A binder that settles on a protein's helices has to solve two chemical problems at once. It must cover nonpolar surface closely enough to displace water, and it must compensate any charged group that it takes out of water along the way. The helical site considered here presents both, with acidic and basic side chains lying among leucines and alanines. It belongs to an MmcQ/YjbR family DNA-binding protein from Amycolatopsis, and the binder is a nanobody of 114 residues.

Target sequence: MLEPAEVRRIAMALPEVTEAGEGTTPCFQVRRRTFAALVADGTRAHLHLKEADVRAAVEEDPAVFSGQIRQRRLLLEVDLATVDPELFRGLTERAWAWRAPRRLADAGGR

Starting nanobody: DVQLQESGGGLVQAGGSLRLSCAASGSFSDFGSVGWWRQAPGKEREFVARIRISGATELADSVKGRFTISIDSAENTLALQMNRLKPEDTAVYYCFASFFRDYWGQGTQVTVSS

Structure prediction before any mutation:
Amino acid sequence: MLEPAEVRRIAMALPEVTEAGEGTTPCFQVRRRTFAALVADGTRAHLHLKEADVRAAVEEDPAVFSGQIRQRRLLLEVDLATVDPELFRGLTERAWAWRAPRRLADAGGR
Amino acid sequence: DVQLQESGGGLVQAGGSLRLSCAASGSFSDFGSVGWWRQAPGKEREFVARIRISGATELADSVKGRFTISIDSAENTLALQMNRLKPEDTAVYYCFASFFRDYWGQGTQVTVSS
Repeated sequence: MLEPAEVRRIAMALPEVTEAGEGTTPCFQVRRRTFAALVADGTRAHLHLKEADVRAAVEEDPAVFSGQIRQRRLLLEVDLATVDPELFRGLTERAWAWRAPRRLADAGGR
Repeated sequence: DVQLQESGGGLVQAGGSLRLSCAASGSFSDFGSVGWWRQAPGKEREFVARIRISGATELADSVKGRFTISIDSAENTLALQMNRLKPEDTAVYYCFASFFRDYWGQGTQVTVSS
């Protein structure tokens, strides 16, 4: 089970991440590109991943992961009560790496 | 499904260096983290080093300053540069990759003689 505070901690540990939005539904951005958000009053998260990654996650564990369409893009929705914390961290880092500017992703990997 | 193959192990005198390599049947960029673990005789497998997809690196305290982990994207290989080797570094070294599942190599023996 991941609490909203731990989700925030994971996202904010990545280079040049800023938090925007309200209370229990903030979004996390790198250079104004959203890569993660808390939704459903902090019980779920949305991760901005490549479509192939979203499909792979849903295929791997559909009880934990589902696809969501927002603004014509497929996002990964994650059940924070049941997700493995290390897997969630890895997915969040992958979302950041995909949304970050190329030079930042290459350098920020320290 | 994913296969990992280590190379570069061997016998070396204390103070020497070795470079381990790991090749994967798929791209290392397809994993959330990749790294190295080791197991000495009679001991449990222990963490050595990892790189996460974000580029963050972690090293066990016992190897900081001596070991360096890197990915060669052009060759799609994970490397562990081991300097100033000590007899206590003697172990089987395993390549490790993880995303939705954990994948382990078969291991390569590193023996450091005093």

Residues are numbered sequentially along each chain, not by an antibody scheme. All structures and binding effects here are computed rather than measured, and they may be mistaken. Each design is made from the best one so far, called the reference, and compared with it. At the outset the reference is the starting nanobody, which the model cannot place on the target with confidence.

The first design puts leucine in place of Phe31, in the nanobody's CDR1 loop, where the old ring has no dependable contacts. The predicted effect is negative. The pose stays uncertain, so no particular interaction can be blamed for the cost of trading an aromatic ring for a smaller, branched side chain.

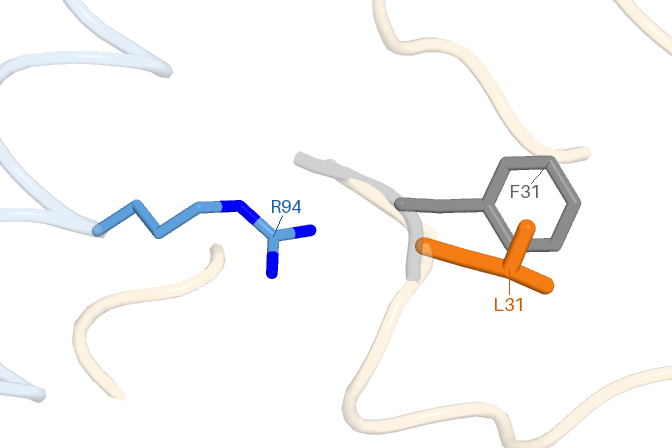
Leucine in place of binder Phe31 is shown with target Arg94; in the close-ups, the old side chain is gray, the new one orange and target residues blue. In every panel, a dashed line is a polar contact in that particular model; the description keeps to bonds found in a majority of the models.

In CDR2, aspartate goes in place of Arg52, whose partners are likewise unknown. This design is less likely to bind, by the model, and it too lacks a reliable placement. Reversing a charge could be unfavorable near the target's glutamates, but that is only a conjecture.

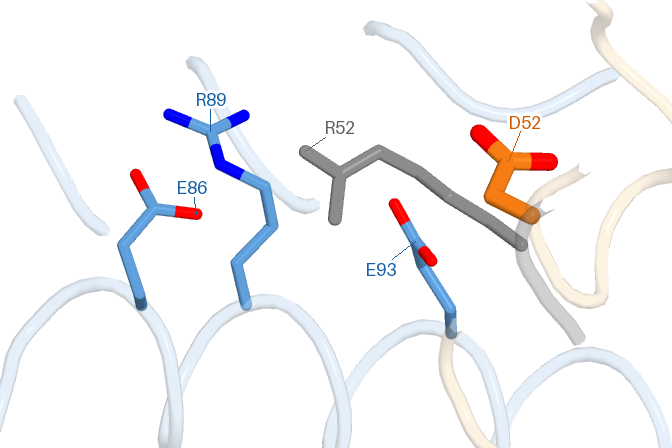
Aspartate in place of binder Arg52, with target Glu86, Arg89 and Glu93.

Two CDR2 changes come together next: lysine in place of Ser54 and aspartate in place of Thr57. Neither small hydroxyl side chain has an established contact. The pair has a negative predicted effect. The added charges find no trustworthy partners, and their contributions cannot be separated.

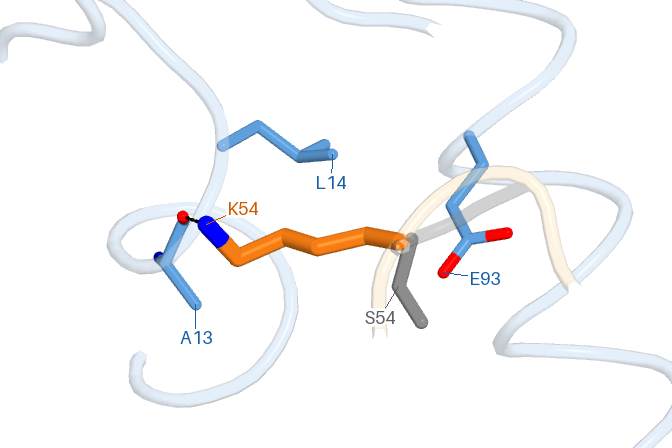
Lysine in place of binder Ser54, with target Ala13, Leu14 and Glu93 and the old binder laid onto the new pose.

Another design combines aspartate in place of Ser29, in CDR1, with tyrosine in place of Arg52, both at positions without known contacts. By the model, binding becomes less likely. The complex is still unsettled. Like the aspartate at position 52, this design makes the nanobody more negative, although that need not be the cause.

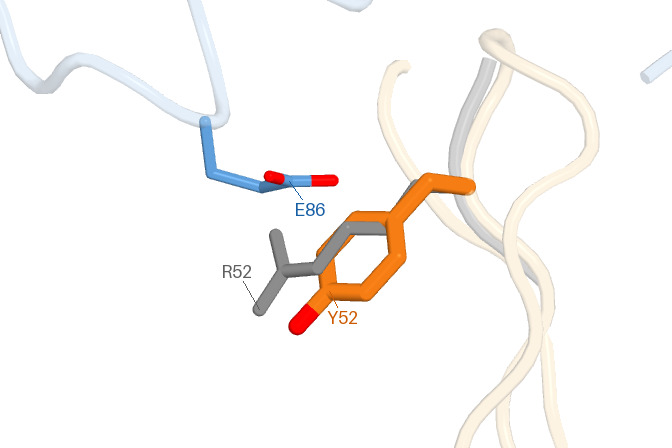
Tyrosine in place of binder Arg52, with target Glu86 and the old binder laid onto the new pose.

Tryptophan in place of Gly55 is paired with serine in place of Ala56, in a part of CDR2 that cannot yet be located against the target. The predicted effect is negative, and no convincing pose emerges. Going from no side chain to the largest one could crowd the loop, but the serine may also matter.

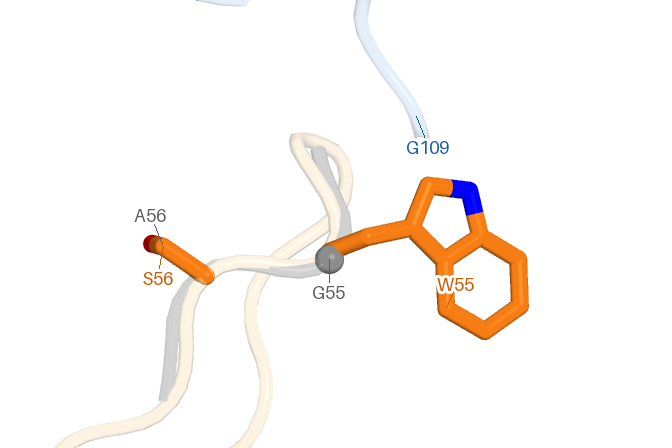
Tryptophan and serine in place of binder Gly55 and Ala56, with target Gly109 and the old binder laid onto the new pose.

Glutamine in place of Gly55 changes that unplaced glycine on its own. The resulting nanobody is less likely to bind, by the model. The flexible amide side chain could offer hydrogen bonds, but none can be assigned while the placement remains doubtful.

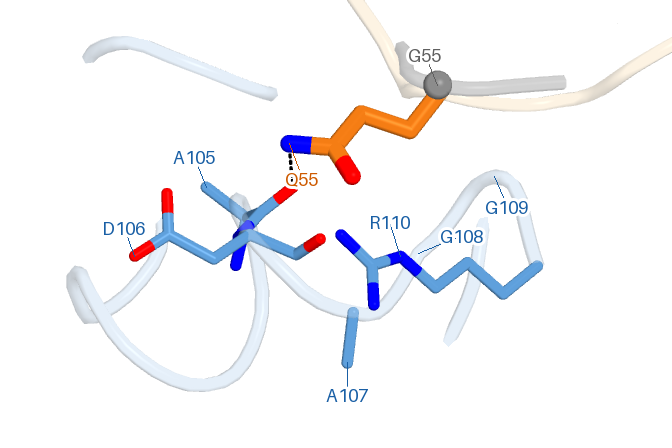
Glutamine in place of binder Gly55, with the target stretch from Ala105 to Arg110.

Asparagine in place of Gly55 brings a shorter amide to the same spot, still without known partners. Here too the predicted effect is negative. Asparagine can often adopt backbone shapes that glycine favors, yet the pose remains unresolved and offers no explanation.

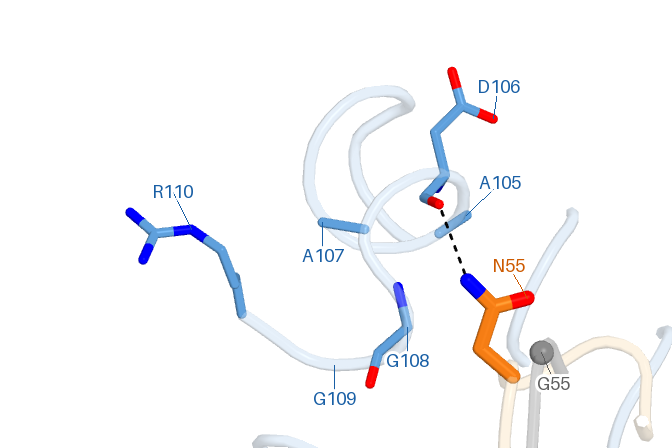
Asparagine in place of binder Gly55, with target residues Ala105 through Arg110.

The next design has glutamate in place of Asp30, in CDR1, and methionine in place of Phe99, in CDR3. Neither original residue has a secure contact. The model makes this combination less likely to bind. One change lengthens an acid and the other swaps a ring for a flexible chain, but the model cannot say where either lands.

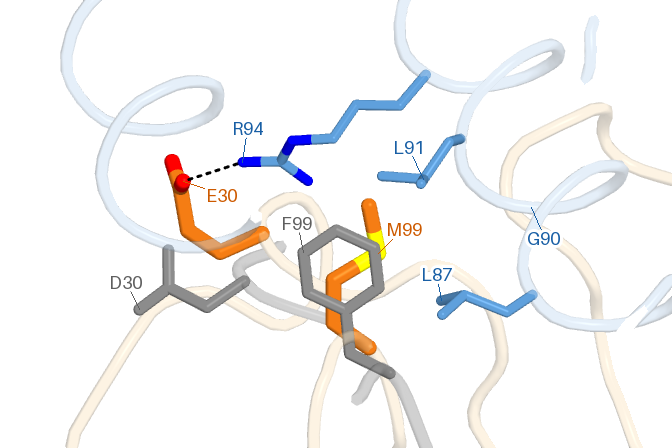
Methionine and glutamate in place of binder Phe99 and Asp30, with target Leu87, Gly90, Leu91 and Arg94.

One step along CDR3, histidine goes in place of Phe100, another ring with no assigned partner. Its predicted effect is negative, and the placement is again unreliable. Histidine is smaller and more polar, which would be a drawback if this position has to cover nonpolar surface.

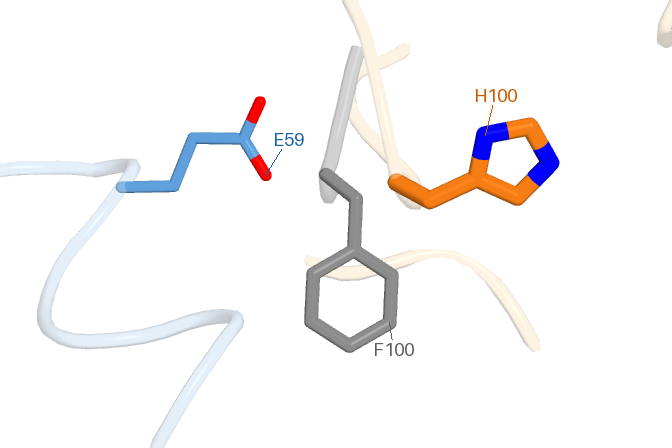
Histidine in place of binder Phe100, with target Glu59 and the old binder laid onto the new pose.

Lysine in place of Arg101 keeps the positive charge at a CDR3 position whose contacts are undetermined. Binding is less likely, by the model. Lysine lacks arginine's broad, flat hydrogen-bonding group, though without a credible pose that difference cannot be tied to the result.

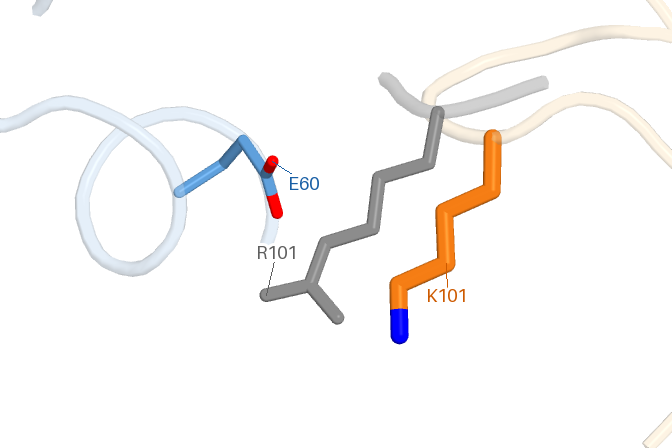
Lysine in place of binder Arg101, with target Glu60.

Glutamate in place of Asp30 now appears alone, with the aspartate's partners still unknown. The predicted effect is negative, and the complex is no better defined. The longer acid is therefore unfavorable even without methionine at position 99, which leaves that methionine's own effect open.

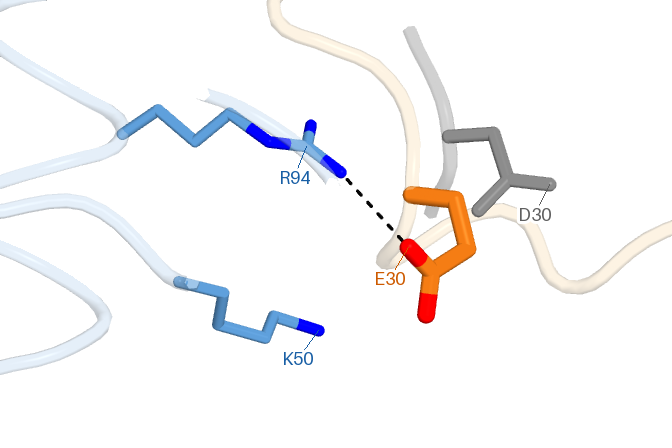
Glutamate in place of binder Asp30, with target Lys50 and Arg94.

Valine in place of Gly32 adds a branched side chain to CDR1, where the glycine has no defined contact. This design is more likely to bind, by the model, and it becomes the reference. There is now a confident pose, with Val32 resting against target Gly90 and Arg94. Those residues lie one helical turn apart, and because Gly90 has no side chain, it plausibly leaves a hollow for valine to fill. Valine may also help by restricting the loop's motion.

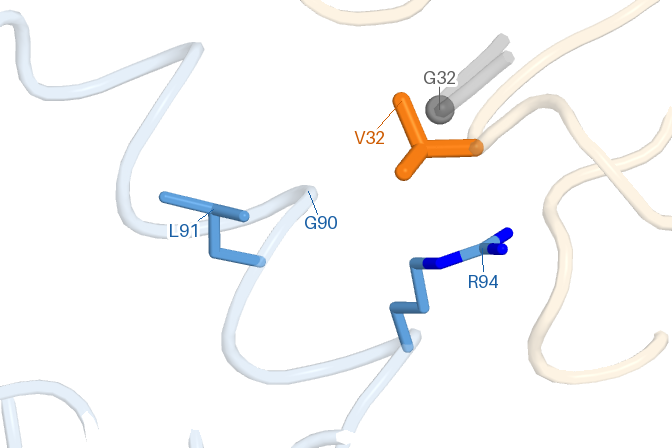
Valine in place of binder Gly32, with target Gly90, Leu91 and Arg94.

With Val32 carried forward, leucine goes in place of Ser54 and methionine in place of Phe100. In the reference, Ser54 lies against target Glu93, while Phe100 covers target Ala56, Ala57, Glu60, Leu87 and Leu91. The predicted effect is negative. The model can no longer place the nanobody confidently. A greasy leucine may be ill suited to the neighborhood of a glutamate, or methionine may fit the nonpolar patch poorly; this pair cannot distinguish the two.

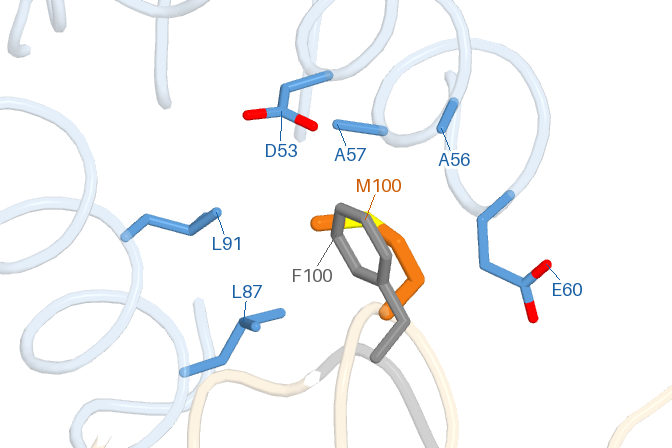
Methionine in place of binder Phe100, with target Asp53, Ala56, Ala57, Glu60, Leu87 and Leu91.

The following design has asparagine in place of Val32 and tyrosine in place of Phe99. The valine touches target Gly90 and Arg94, and the phenylalanine lies against target Leu91 and Arg94. By the model, the nanobody becomes far more likely to bind, and this is the new reference.

Asn32 keeps the contact with Gly90 and forms a hydrogen bond to Arg94. Tyr99 still leans on Arg94, no longer on Leu91, and hydrogen-bonds to target Asp53. Elsewhere, the backbone of binder Phe31 gains a hydrogen bond to Arg94, while binder Ile53 loses contact with target Ala97. Both new side chains resemble the old ones in size but carry polar groups, so they probably preserve the fit while satisfying charged target residues. The credit belongs to the pair, since neither change is tested alone.

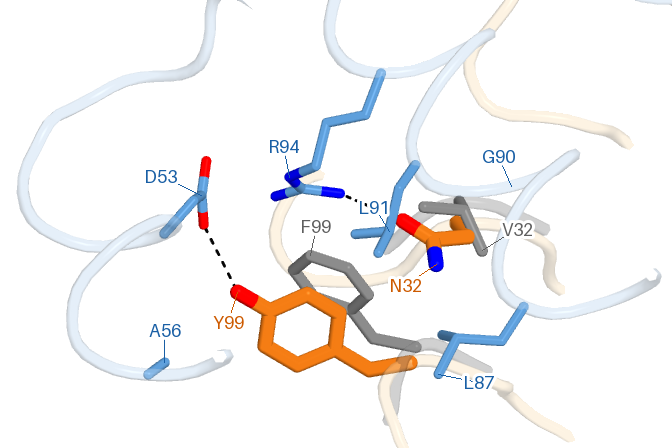
Tyrosine and asparagine in place of binder Phe99 and Val32, with target Asp53, Gly90, Leu91 and Arg94 among the residues drawn.

On this background, leucine goes in place of Phe100, whose ring still spans target Ala56, Ala57, Glu60, Leu87 and Leu91. The predicted effect is positive, and the leucine joins Asn32 and Tyr99 in the reference. Leu100 keeps those contacts except the one with Leu87, and binder Arg101 now settles against target Glu60. Meanwhile, the backbones of binder Ser29 and Phe31 lose their hydrogen bonds to Arg94, so the gain is not a simple matter of more interactions. A compact, branched side chain may seat CDR3 more comfortably on this patch than a ring does.

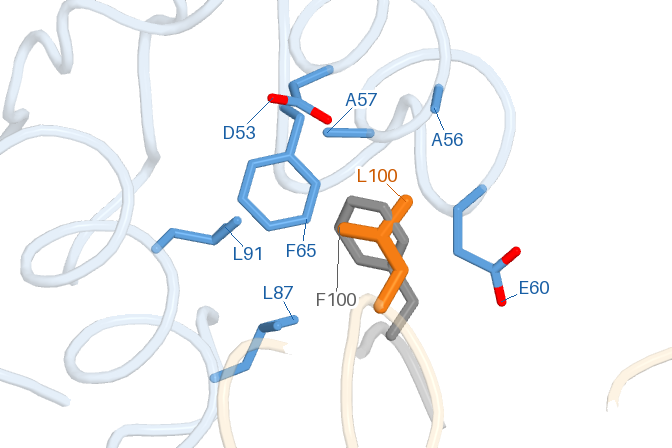
Leucine in place of binder Phe100, with target Ala56, Ala57, Glu60, Leu87 and Leu91 among its surroundings.

Back in CDR2, threonine goes in place of the nanobody's Ala56, which only grazes target Gly108. The predicted effect is about neutral, and the reference stands. Threonine makes the same glancing contact, suggesting that its extra methyl and hydroxyl have little to engage at this edge of the interface.

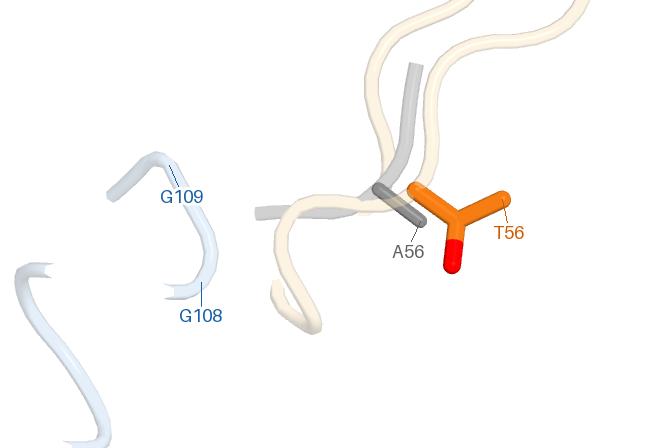
Threonine in place of binder Ala56, with target Gly108 and Gly109.

Asparagine in place of Arg52 is then combined with methionine in place of Leu100. Arg52 forms salt bridges with target Glu86 and Glu93 and lies against target Arg89, despite their like charges. Leu100 covers target Ala56, Ala57, Glu60 and Leu91. This design is far less likely to bind, by the model, and neither change is kept.

Asn52 merely touches Glu93, and the salt bridges from this position are gone. Met100 retains the leucine's contacts and also reaches target Asp53. The lost charge pairing is the most evident explanation, since a short, neutral amide cannot bridge the glutamates as arginine does. However, methionine at position 100 also appeared in an earlier unfavorable pair, so it may share the responsibility.

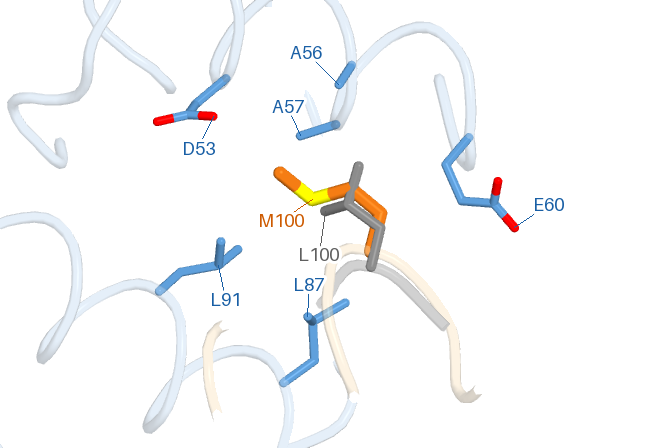
Methionine in place of binder Leu100, with target Asp53, Ala56, Ala57, Glu60, Leu87 and Leu91.

Serine in place of Gly55 alters a CDR2 residue that just brushes target Gly108 and Gly109. By the model, binding is about as likely as before, so the glycine stays. Ser55 has only faint contact with target Ala105, Asp106 and Gly108. A small side chain seems tolerable at this margin. The unfavorable amides at this position were tried on the starting nanobody, so size may not be the only difference.

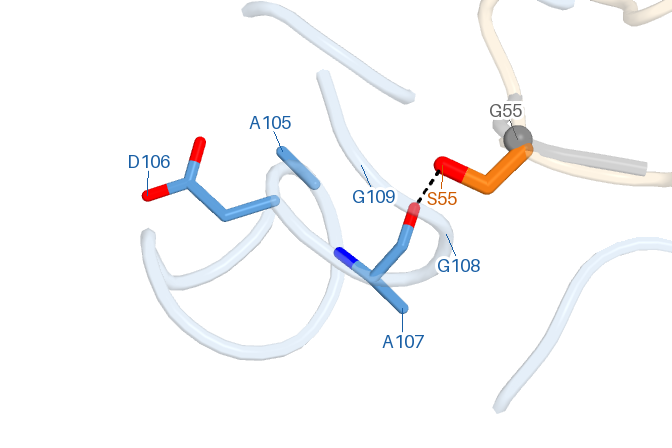
Serine in place of binder Gly55, with the target segment from Ala105 to Gly109.

The best design overall has asparagine in place of Gly32, tyrosine in place of Phe99 and leucine in place of Phe100. It has a confident predicted interface and is far more likely to bind than the starting nanobody, by the model.

Its sequence: DVQLQESGGGLVQAGGSLRLSCAASGSFSDFNSVGWWRQAPGKEREFVARIRISGATELADSVKGRFTISIDSAENTLALQMNRLKPEDTAVYYCFASYLRDYWGQGTQVTVSS

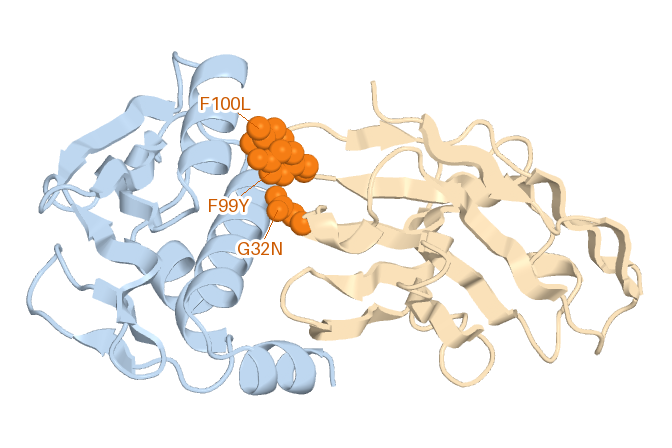
The whole complex, with the target pale blue, the binder pale orange and the side chains that differ from the start as orange spheres.

For this target, the predictions favor a binder that surrounds target Arg94 with close packing and hydrogen bonds. Binder position 32 suits a compact side chain over target Gly90, and the preferred combination is asparagine there with tyrosine at position 99, whose hydroxyl can reach target Asp53. The backbone of binder Asp30 also hydrogen-bonds to Arg94. At binder position 100, leucine is favored over phenylalanine on the patch formed by target Ala56, Ala57 and Leu91, with binder Arg101 beside it making a salt bridge to target Glu60.

On the CDR2 side, the modelled interface relies on complementary charges. Binder Arg50 pairs with target Glu86, binder Arg52 with Glu86 and Glu93, and binder Glu58 with target Arg89. Binder Ile53 lies against target Glu93, Arg94 and Ala97, while binder Ser54 touches target Trp96 and shares a backbone hydrogen bond with target Gly109. Binder positions 55 and 56 accept small substitutions without predicted gain.

The predictions argue against leucine at binder position 31, glutamate at 30, amides at 55, histidine at 100 and lysine at 101, though these were judged only before a confident pose existed. They also give reason for caution with larger side chains at 54 and methionine at 100, which were tried only in pairs. Keeping Arg52 is the favored choice, as every design that replaces it is less likely to bind, by the model.